The target is a deazaflavin-dependent nitroreductase from Nocardia.

Target sequence: MMLPIPVGAPRHTGRPDRARMADMAANPLPVLARYLARQRWVMRTAPLVVRLERLVRRLTRGRYGVLDLAGLPSLELTVAGRKTGRPRTTALLYVPYGADHLVVGSNWGSAKHPVWSANLRAADRAVVHRRGERYPVRVVELTGPERKEAWAAAVRFWPGYLMECELSGGREFRMFVLQRVRE

Starting binder sequence: PTLEQVLDRVDFIDSIYDKYQHKIDTGDLGDPEDLAEIIKLEIEITENKIQLAKDVVQLTIDWLNQ

In silico complex, binder last:
């Protein structure tokens, strides 16, 4: 019997537990989440989903959100507000991008860019809270050919971005690579 | 519920939304028959969303207990 625990349990050893831990690899929730993300009607529920995400993260002390429980990569991003200087925190899906985190400003298909993306443009650093760990990241906005390549990767990972782009009136989503600061 | 059954309900909700949007776009809100149909569709959407939430909870419980 396996409790819901943080991803990261060793996969290469540890195996007195018979196939038990690895046998849960067929998590159905990421498939469901990706399917839901393609549905136009789901985007209409964004305020409720955002509230649920905040609740789950509060109950888990920032360790997990709804997306994490569904087996999808997510993080909390904290960045200074462009106008106020105050820290602003939001929960985001991210696309794994090598060792980095790629975040896409789709804003649930809204015609407007998300506020956090404007804050990131004004910042060269931010803080990521992921899997119970906080660490500083360097912020790199992608433009030109690099953005084009990253967009293809993002859509391959999360096809719902195409539908969100359509809903937004064809808005070119801002895209940022968040690079963990070492040392 | 199986994952496929849950996905089928997602598709069904989408189809009801299509009917709803069509009626909003083409109907006359001052016409009692059009208004009644819109309300019926809103109720059907709500009922199916509630059932979907139940299905997802059960799917999650089943996954955690295997």
């Amino acid at each position: 019997m396996m409790l819901p625990i943080p991803v990261g349990a060793p996969r290469h050893t540890g195996r007195p537990d018979r196939a038990r831990m690895a046998d849960m690899a067929a998590n159905p929730l990421p498939v469901l989440a990706r399917y839901l993300a393609r549905q136009r009607w789901v985007m209409r529920t964004a305020p409720l989903v955002v509230r649920l995400e905040r609740l789950v993260r509060r109950l888990t002390r920032g360790r997990y959100g709804v997306l994490d429980l569904a087996g999808l990569p997510s993080l909390e991003l904290t960045v200074a507000g462009r106008k106020t200087g105050r820290p602003r925190t939001t929960a985001l899906l991210y696309v794994p991008y090598g060792a980095d985190h790629l975040v896409v400003g789709s804003n649930w298909g809204s015609a407007k860019h998300p506020v956090w993306s404007a804050n990131l443009r004004a910042a060269d650093r931010a803080v990521v809270h992921r899997r119970g760990e906080r660490y500083p990241v360097r912020v790199v906005e992608l433009t030109g050919p690099e953005r084009k390549e990253a967009w293809a990767a993002a859509v391959r990972f999360w096809p719902g971005y195409l539908m969100e782009c359509e809903l937004s009136g064809g808005r070119e989503f801002r895209m940022f690579v968040l690079q963990r600061v070492r040392e | 519920p199986t994952l496929e059954q849950v996905l089928d309900r997602v598709d069904f909700i989408d189809s009801i939304y299509d009917k709803y949007q069509h009626k909003i776009d083409t109907g006359d809100l001052g016409d009692p028959e059009d208004l009644a149909e819109i309300i019926k569709l809103e109720i059907e959407i709500t009922e199916n969303k509630i059932q979907l939430a139940k299905d997802v909870v059960q799917l999650t419980i089943d996954w955690l207990n295997q």

All structures and binding outcomes described here are computed predictions, not experimental observations.

## Trial 1

Q: What does I13V+D14L+Q66S do to the starting binder?

A: It is predicted to diminish binding sharply. In the parent, binder I13 and D14 both rest against target W41, while binder Q66 has no steady partner. The variant cannot be placed reliably. Disturbed packing around W41 is a plausible cause, though no change is tested alone.

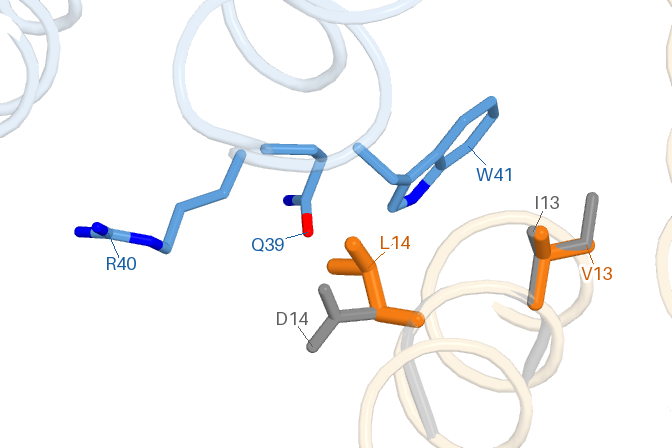
I13V+D14L overlaid on the parent's pose near target Q39, R40 and W41, with old side chains gray, new ones orange and target residues blue. Only one of the repeated predictions is pictured each time, with dashes for its possible hydrogen bonds; the text counts only contacts that most of the models share.

## Trial 2

Q: How does V10Q+D11F+L64I fare?

A: It comes out far behind in the prediction. Binder V10 normally nestles among target Y35, L36 and Q39, and binder D11 hydrogen-bonds to Y35; binder L64 lies outside the interface. The variant's pose is uncertain, perhaps because glutamine brings polarity into a largely hydrophobic spot and phenylalanine cannot keep the hydrogen bond.

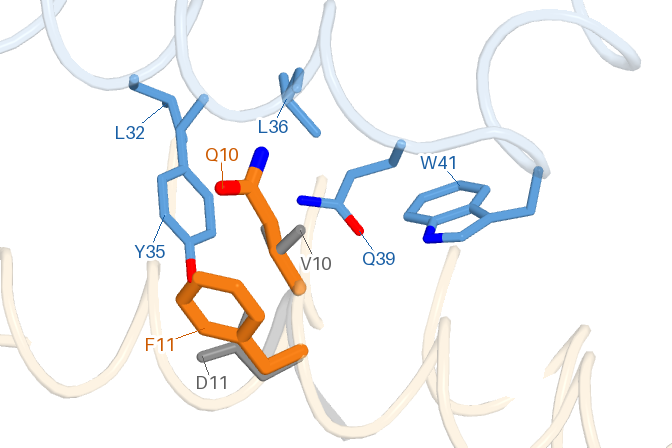
V10Q+D11F overlaid on the parent's pose near target Y35, L36 and Q39.

## Trial 3

Q: What follows from I13L+Q21I+N65E?

A: The combination is predicted to diminish binding, and its contacts are unresolved. Of these binder positions, only I13 touches the target in the parent, at W41. Leucine's different branching may suit that ring less well, but the other changes could contribute.

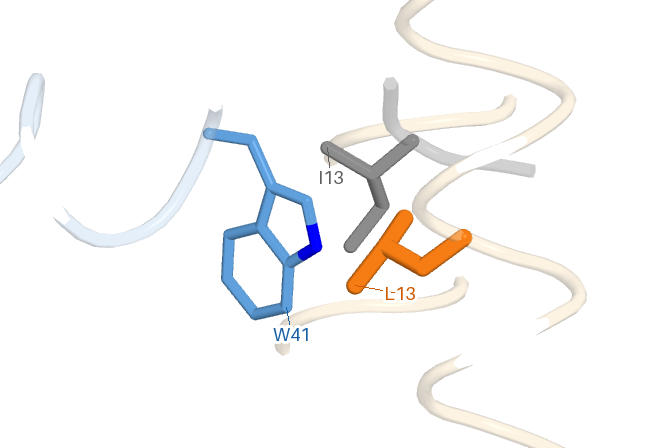
I13L beside target W41.

## Trial 4

Q: What is the effect of Q66M?

A: It falls behind in the prediction and has no dependable pose. Q66, the binder's last residue, makes no steady target contact, so the contacts do not explain this result.

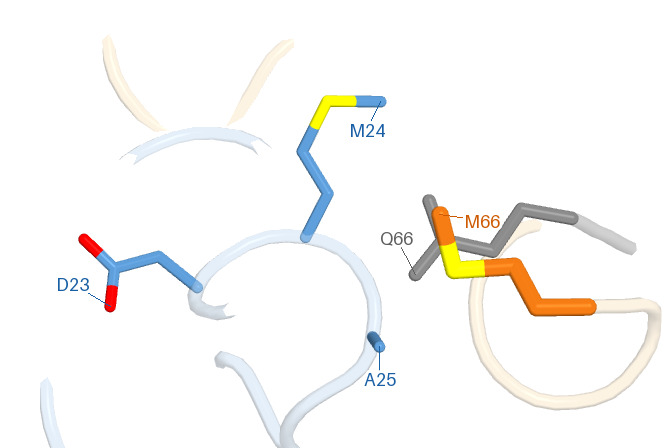
Q66M with target D23, M24 and A25.

## Trial 5

Q: How does W63M compare with the parent?

A: It is predicted to diminish binding. W63, on the binder's second helix, lies across target A26, N27 and P28. The variant has no clear placement, suggesting that slender methionine cannot replace the broad ring.

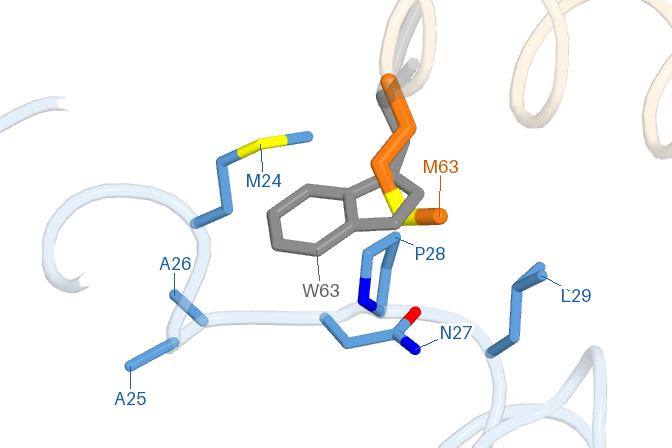
W63M overlaid on the parent's pose near target A26, N27 and P28.

## Trial 6

Q: What happens with L7G+L52A+L59D?

A: Predicted binding diminishes greatly. In the parent, binder L7 meets target L32 and Y35, binder L52 grazes target W41, and binder L59 covers target P28. The variant's pose is unresolved. Replacing these leucines probably strips away hydrophobic packing, and glycine may also loosen the first helix.

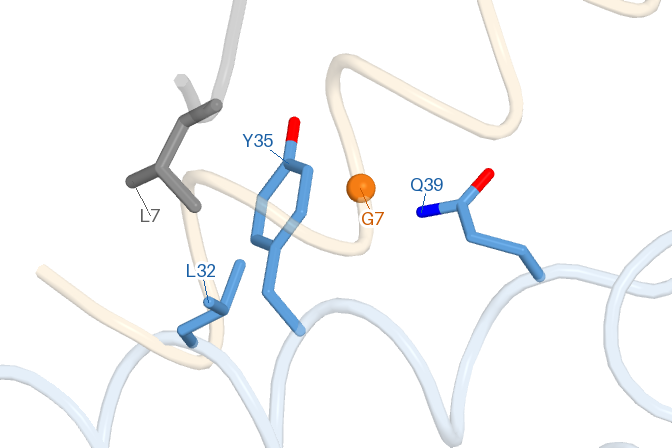
L7G overlaid on the parent's pose near target L32, Y35 and Q39.

## Trial 7

Q: Where does L7W+I13Y+Q21S land?

A: It lands far behind in the prediction, without a reliable pose. Large rings replace binder L7, against target L32 and Y35, and binder I13, against target W41. Crowding is a possible reason, since the remaining change lies outside the interface.

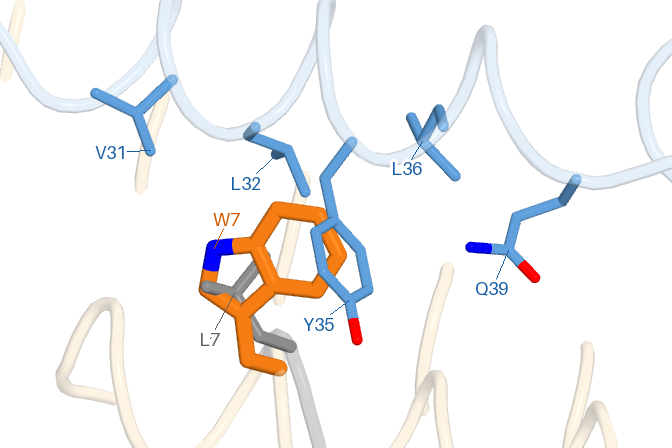
L7W overlaid on the parent's pose near target V31, L32 and Y35.

## Trial 8

Q: What does V10Y do?

A: This one change is predicted to diminish binding severely. Binder V10 fits among target Y35, L36 and Q39, whereas tyrosine leaves the binder's placement uncertain. The space probably suits a compact hydrophobic side chain, consistent with the trial containing V10Q.

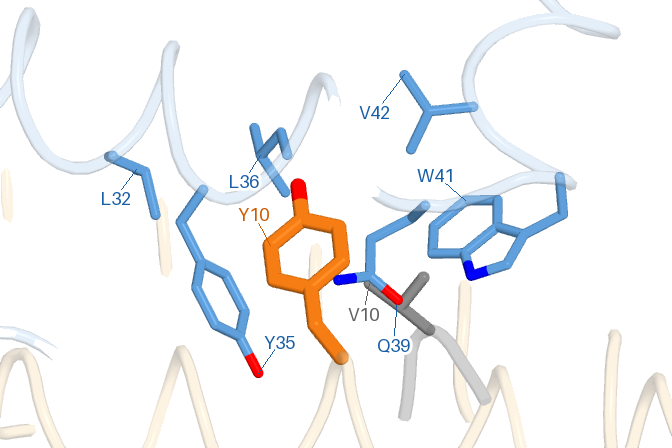
V10Y among target L32, Y35, L36, Q39 and W41.

## Trial 9

Q: How does V56A fare?

A: It comes out behind in the prediction. Binder V56 leans on target L32, and alanine may be too short to do so, although the variant's contacts cannot be established.

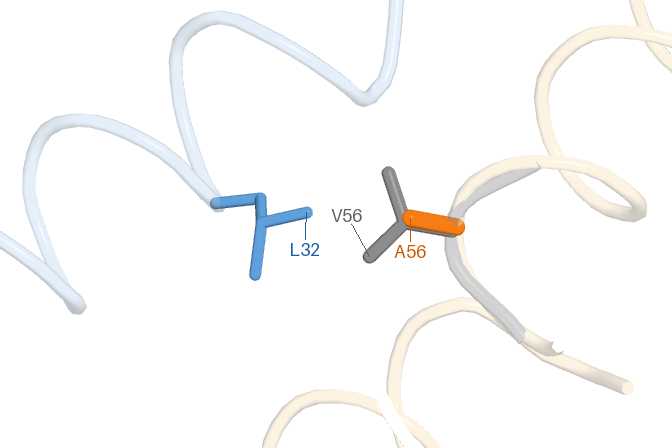
V56A overlaid on the parent's pose beside target L32.

## Trial 10

Q: What results from L52M+V56L+L64M?

A: The set is predicted to diminish binding strongly and yields no trustworthy pose. In the parent, binder V56 meets target L32, binder L52 only brushes target W41, and binder L64 has no lasting contact. Leucine may overfill position 56, but its effect is not isolated.

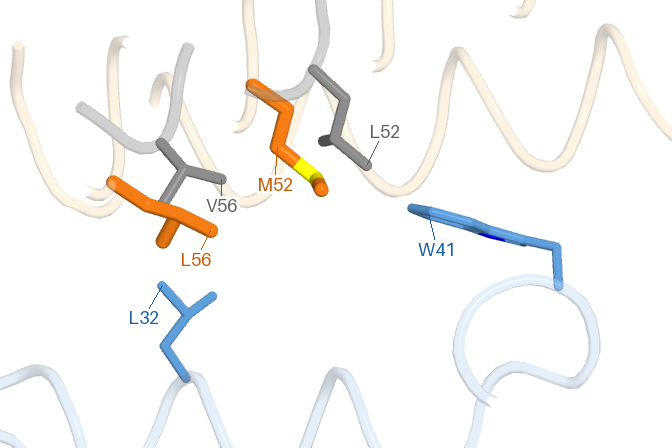
L52M+V56L with target L32 and W41.

## Trial 11

Q: How does L7K+I13M+L64W compare?

A: It ends up behind in the prediction, with uncertain contacts. Lysine puts a charge where binder L7 meets target L32 and Y35, while methionine reshapes the side chain facing target W41. Either could be costly, and an effect of L64W cannot be excluded.

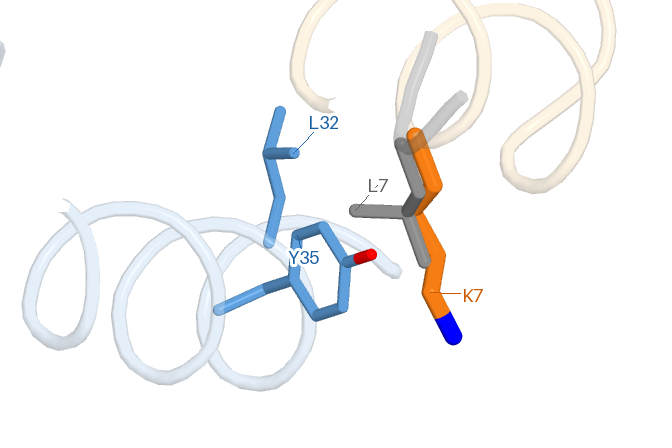
L7K beside target L32 and Y35.

## Trial 12

Q: What is the effect of K49I?

A: It is predicted to boost binding, and the variant becomes the parent. Binder position 49 touches target W41 both before and after, while the pose shifts. Isoleucine plausibly offers the ring a firmer hydrophobic surface than flexible, charged lysine.

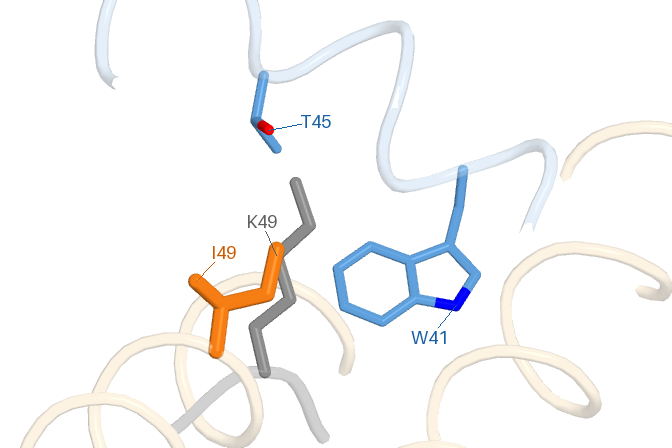
K49I with target W41 and T45.

## Trial 13

Q: What happens when D14S is added?

A: It comes out ahead in the prediction and is carried forward with K49I. Binder D14 simply rests against target W41, whereas S14 hydrogen-bonds to target Q39 and W41, and the pose shifts again. A small, neutral hydroxyl appears to suit the polar groups of these target residues.

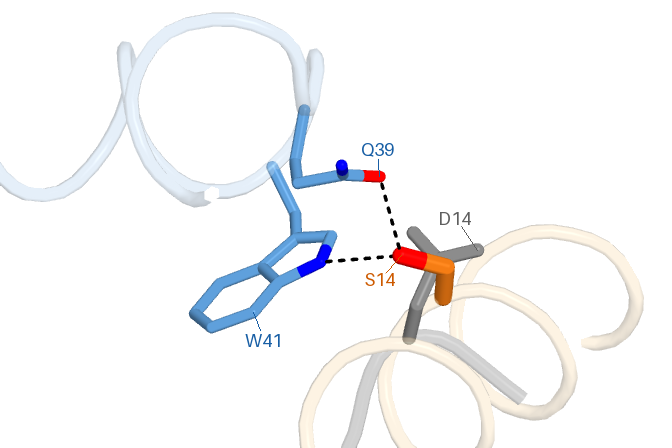
D14S with target Q39 and W41.

## Trial 14

Q: Where does E4S land?

A: It draws about level in the prediction and is not kept. Binder E4 skims target R18, while S4 has no steady partner. Salt bridges from binder D8 and D11 to R18 disappear, as does binder L7's contact with it, and binder Q66 now touches target A25. The R18 contacts may therefore add little.

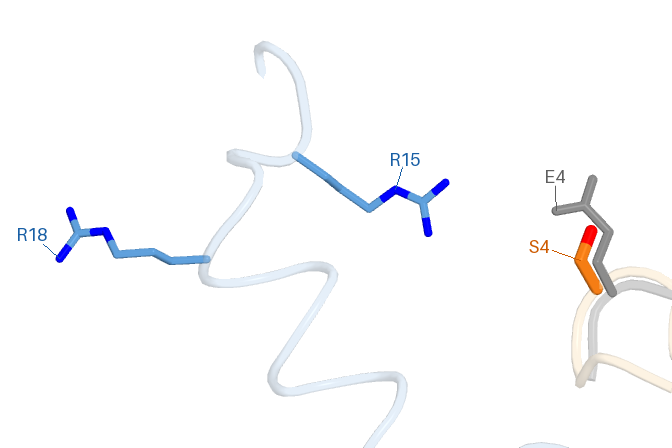
E4S with target R15 and R18.

## Trial 15

Q: What does V56N do?

A: It is predicted to diminish binding steeply, leaving the pose undetermined. Asparagine puts a polar amide where binder V56 meets hydrophobic target L32. Together with V56A and the trial containing V56L, this suggests that both valine's size and its nonpolar character matter.

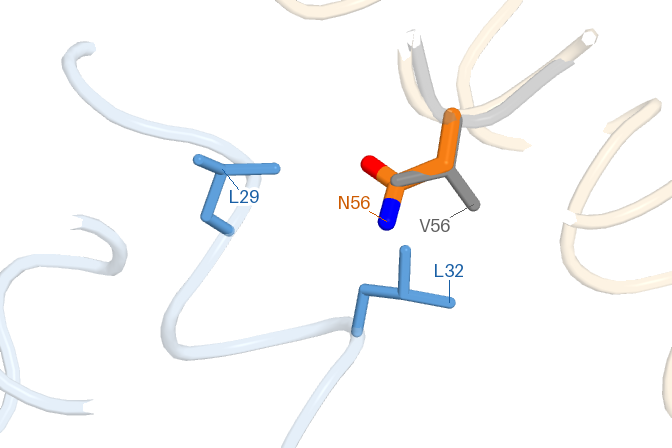
V56N overlaid on the parent's pose near target L29 and L32.

## Trial 16

Q: How does Q66M fare on the parent carrying K49I+D14S?

A: Predicted binding is essentially unchanged, so the parent stays. Neither side chain at binder position 66 holds a target contact. Binder D8 and D11 again lose their salt bridges to target R18 without apparent cost.

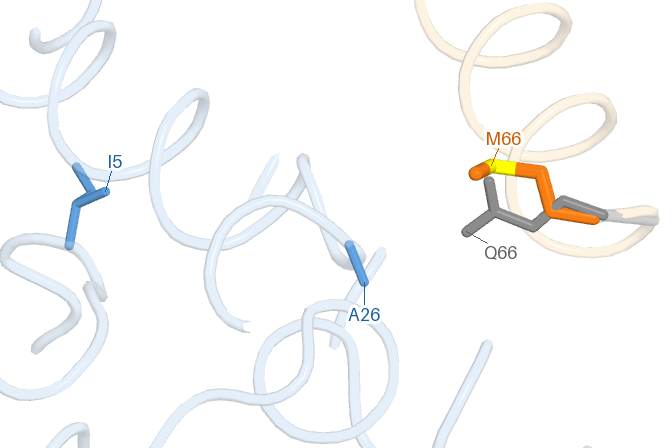
Q66M with target I5 and A26.

## Trial 17

Q: What follows from P1M+L7M+F12K?

A: The combination is predicted to boost binding and is kept. Binder L7 touches target R18, L32 and Y35; M7 retains only Y35, while binder L3 gains contact with target L32. The salt bridges to target R18 are lost, and binder positions 1 and 12 have no steady contacts before or after. Repacking along the first helix may help, but no single change can take the credit.

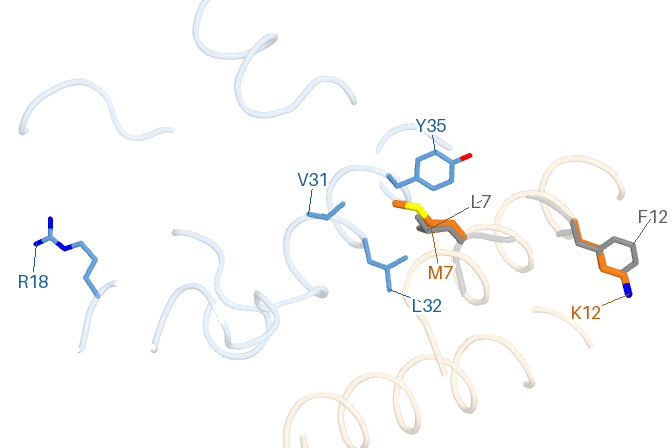
L7M+F12K with target R18, V31, L32 and Y35.

## What the target wants

The best design carries P1M+L7M+F12K+D14S+K49I and comes out far ahead of the starting binder in the prediction.

Final binder sequence: MTLEQVMDRVDKISSIYDKYQHKIDTGDLGDPEDLAEIIKLEIEITENIIQLAKDVVQLTIDWLNQ

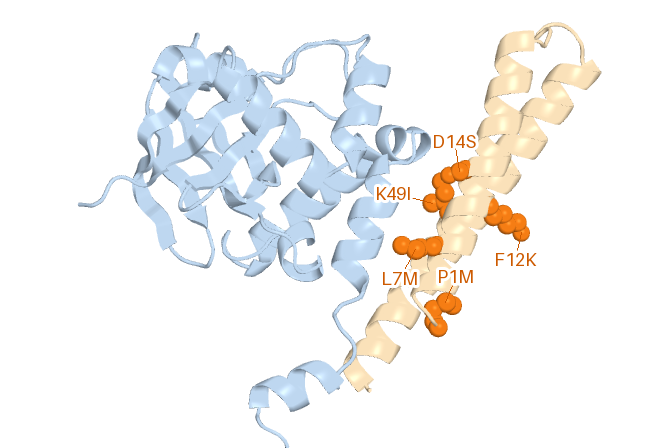
The final complex, with the target pale blue, the binder pale orange and side chains that differ from the start as orange spheres.

The predictions favor a mostly hydrophobic binder face along the target's helical stretch from P28 to L36. Binder L3, V6 and V56 gather around target L32, binder M7 and V10 meet target Y35, and binder D11 hydrogen-bonds to that tyrosine. Binder L59 and the broad ring of W63 cover target P28. Compact valine is preferred over everything tried at binder positions 10 and 56.

Around target W41, the predictions favor hydrophobic isoleucine at binder position 49 and a small hydrogen-bonding serine at 14, alongside the binder's original I13 and Y17. Every variant replacing I13 falls behind, though always with other changes present.

They disfavor a large ring at binder position 10, a smaller or polar residue at 56, and methionine in place of binder W63. Less certainly, because the changes come in groups, they argue against glycine, lysine or tryptophan at binder position 7, glutamine at 10 and aspartate at 59. Salt bridges to target R18 appear dispensable for predicted binding.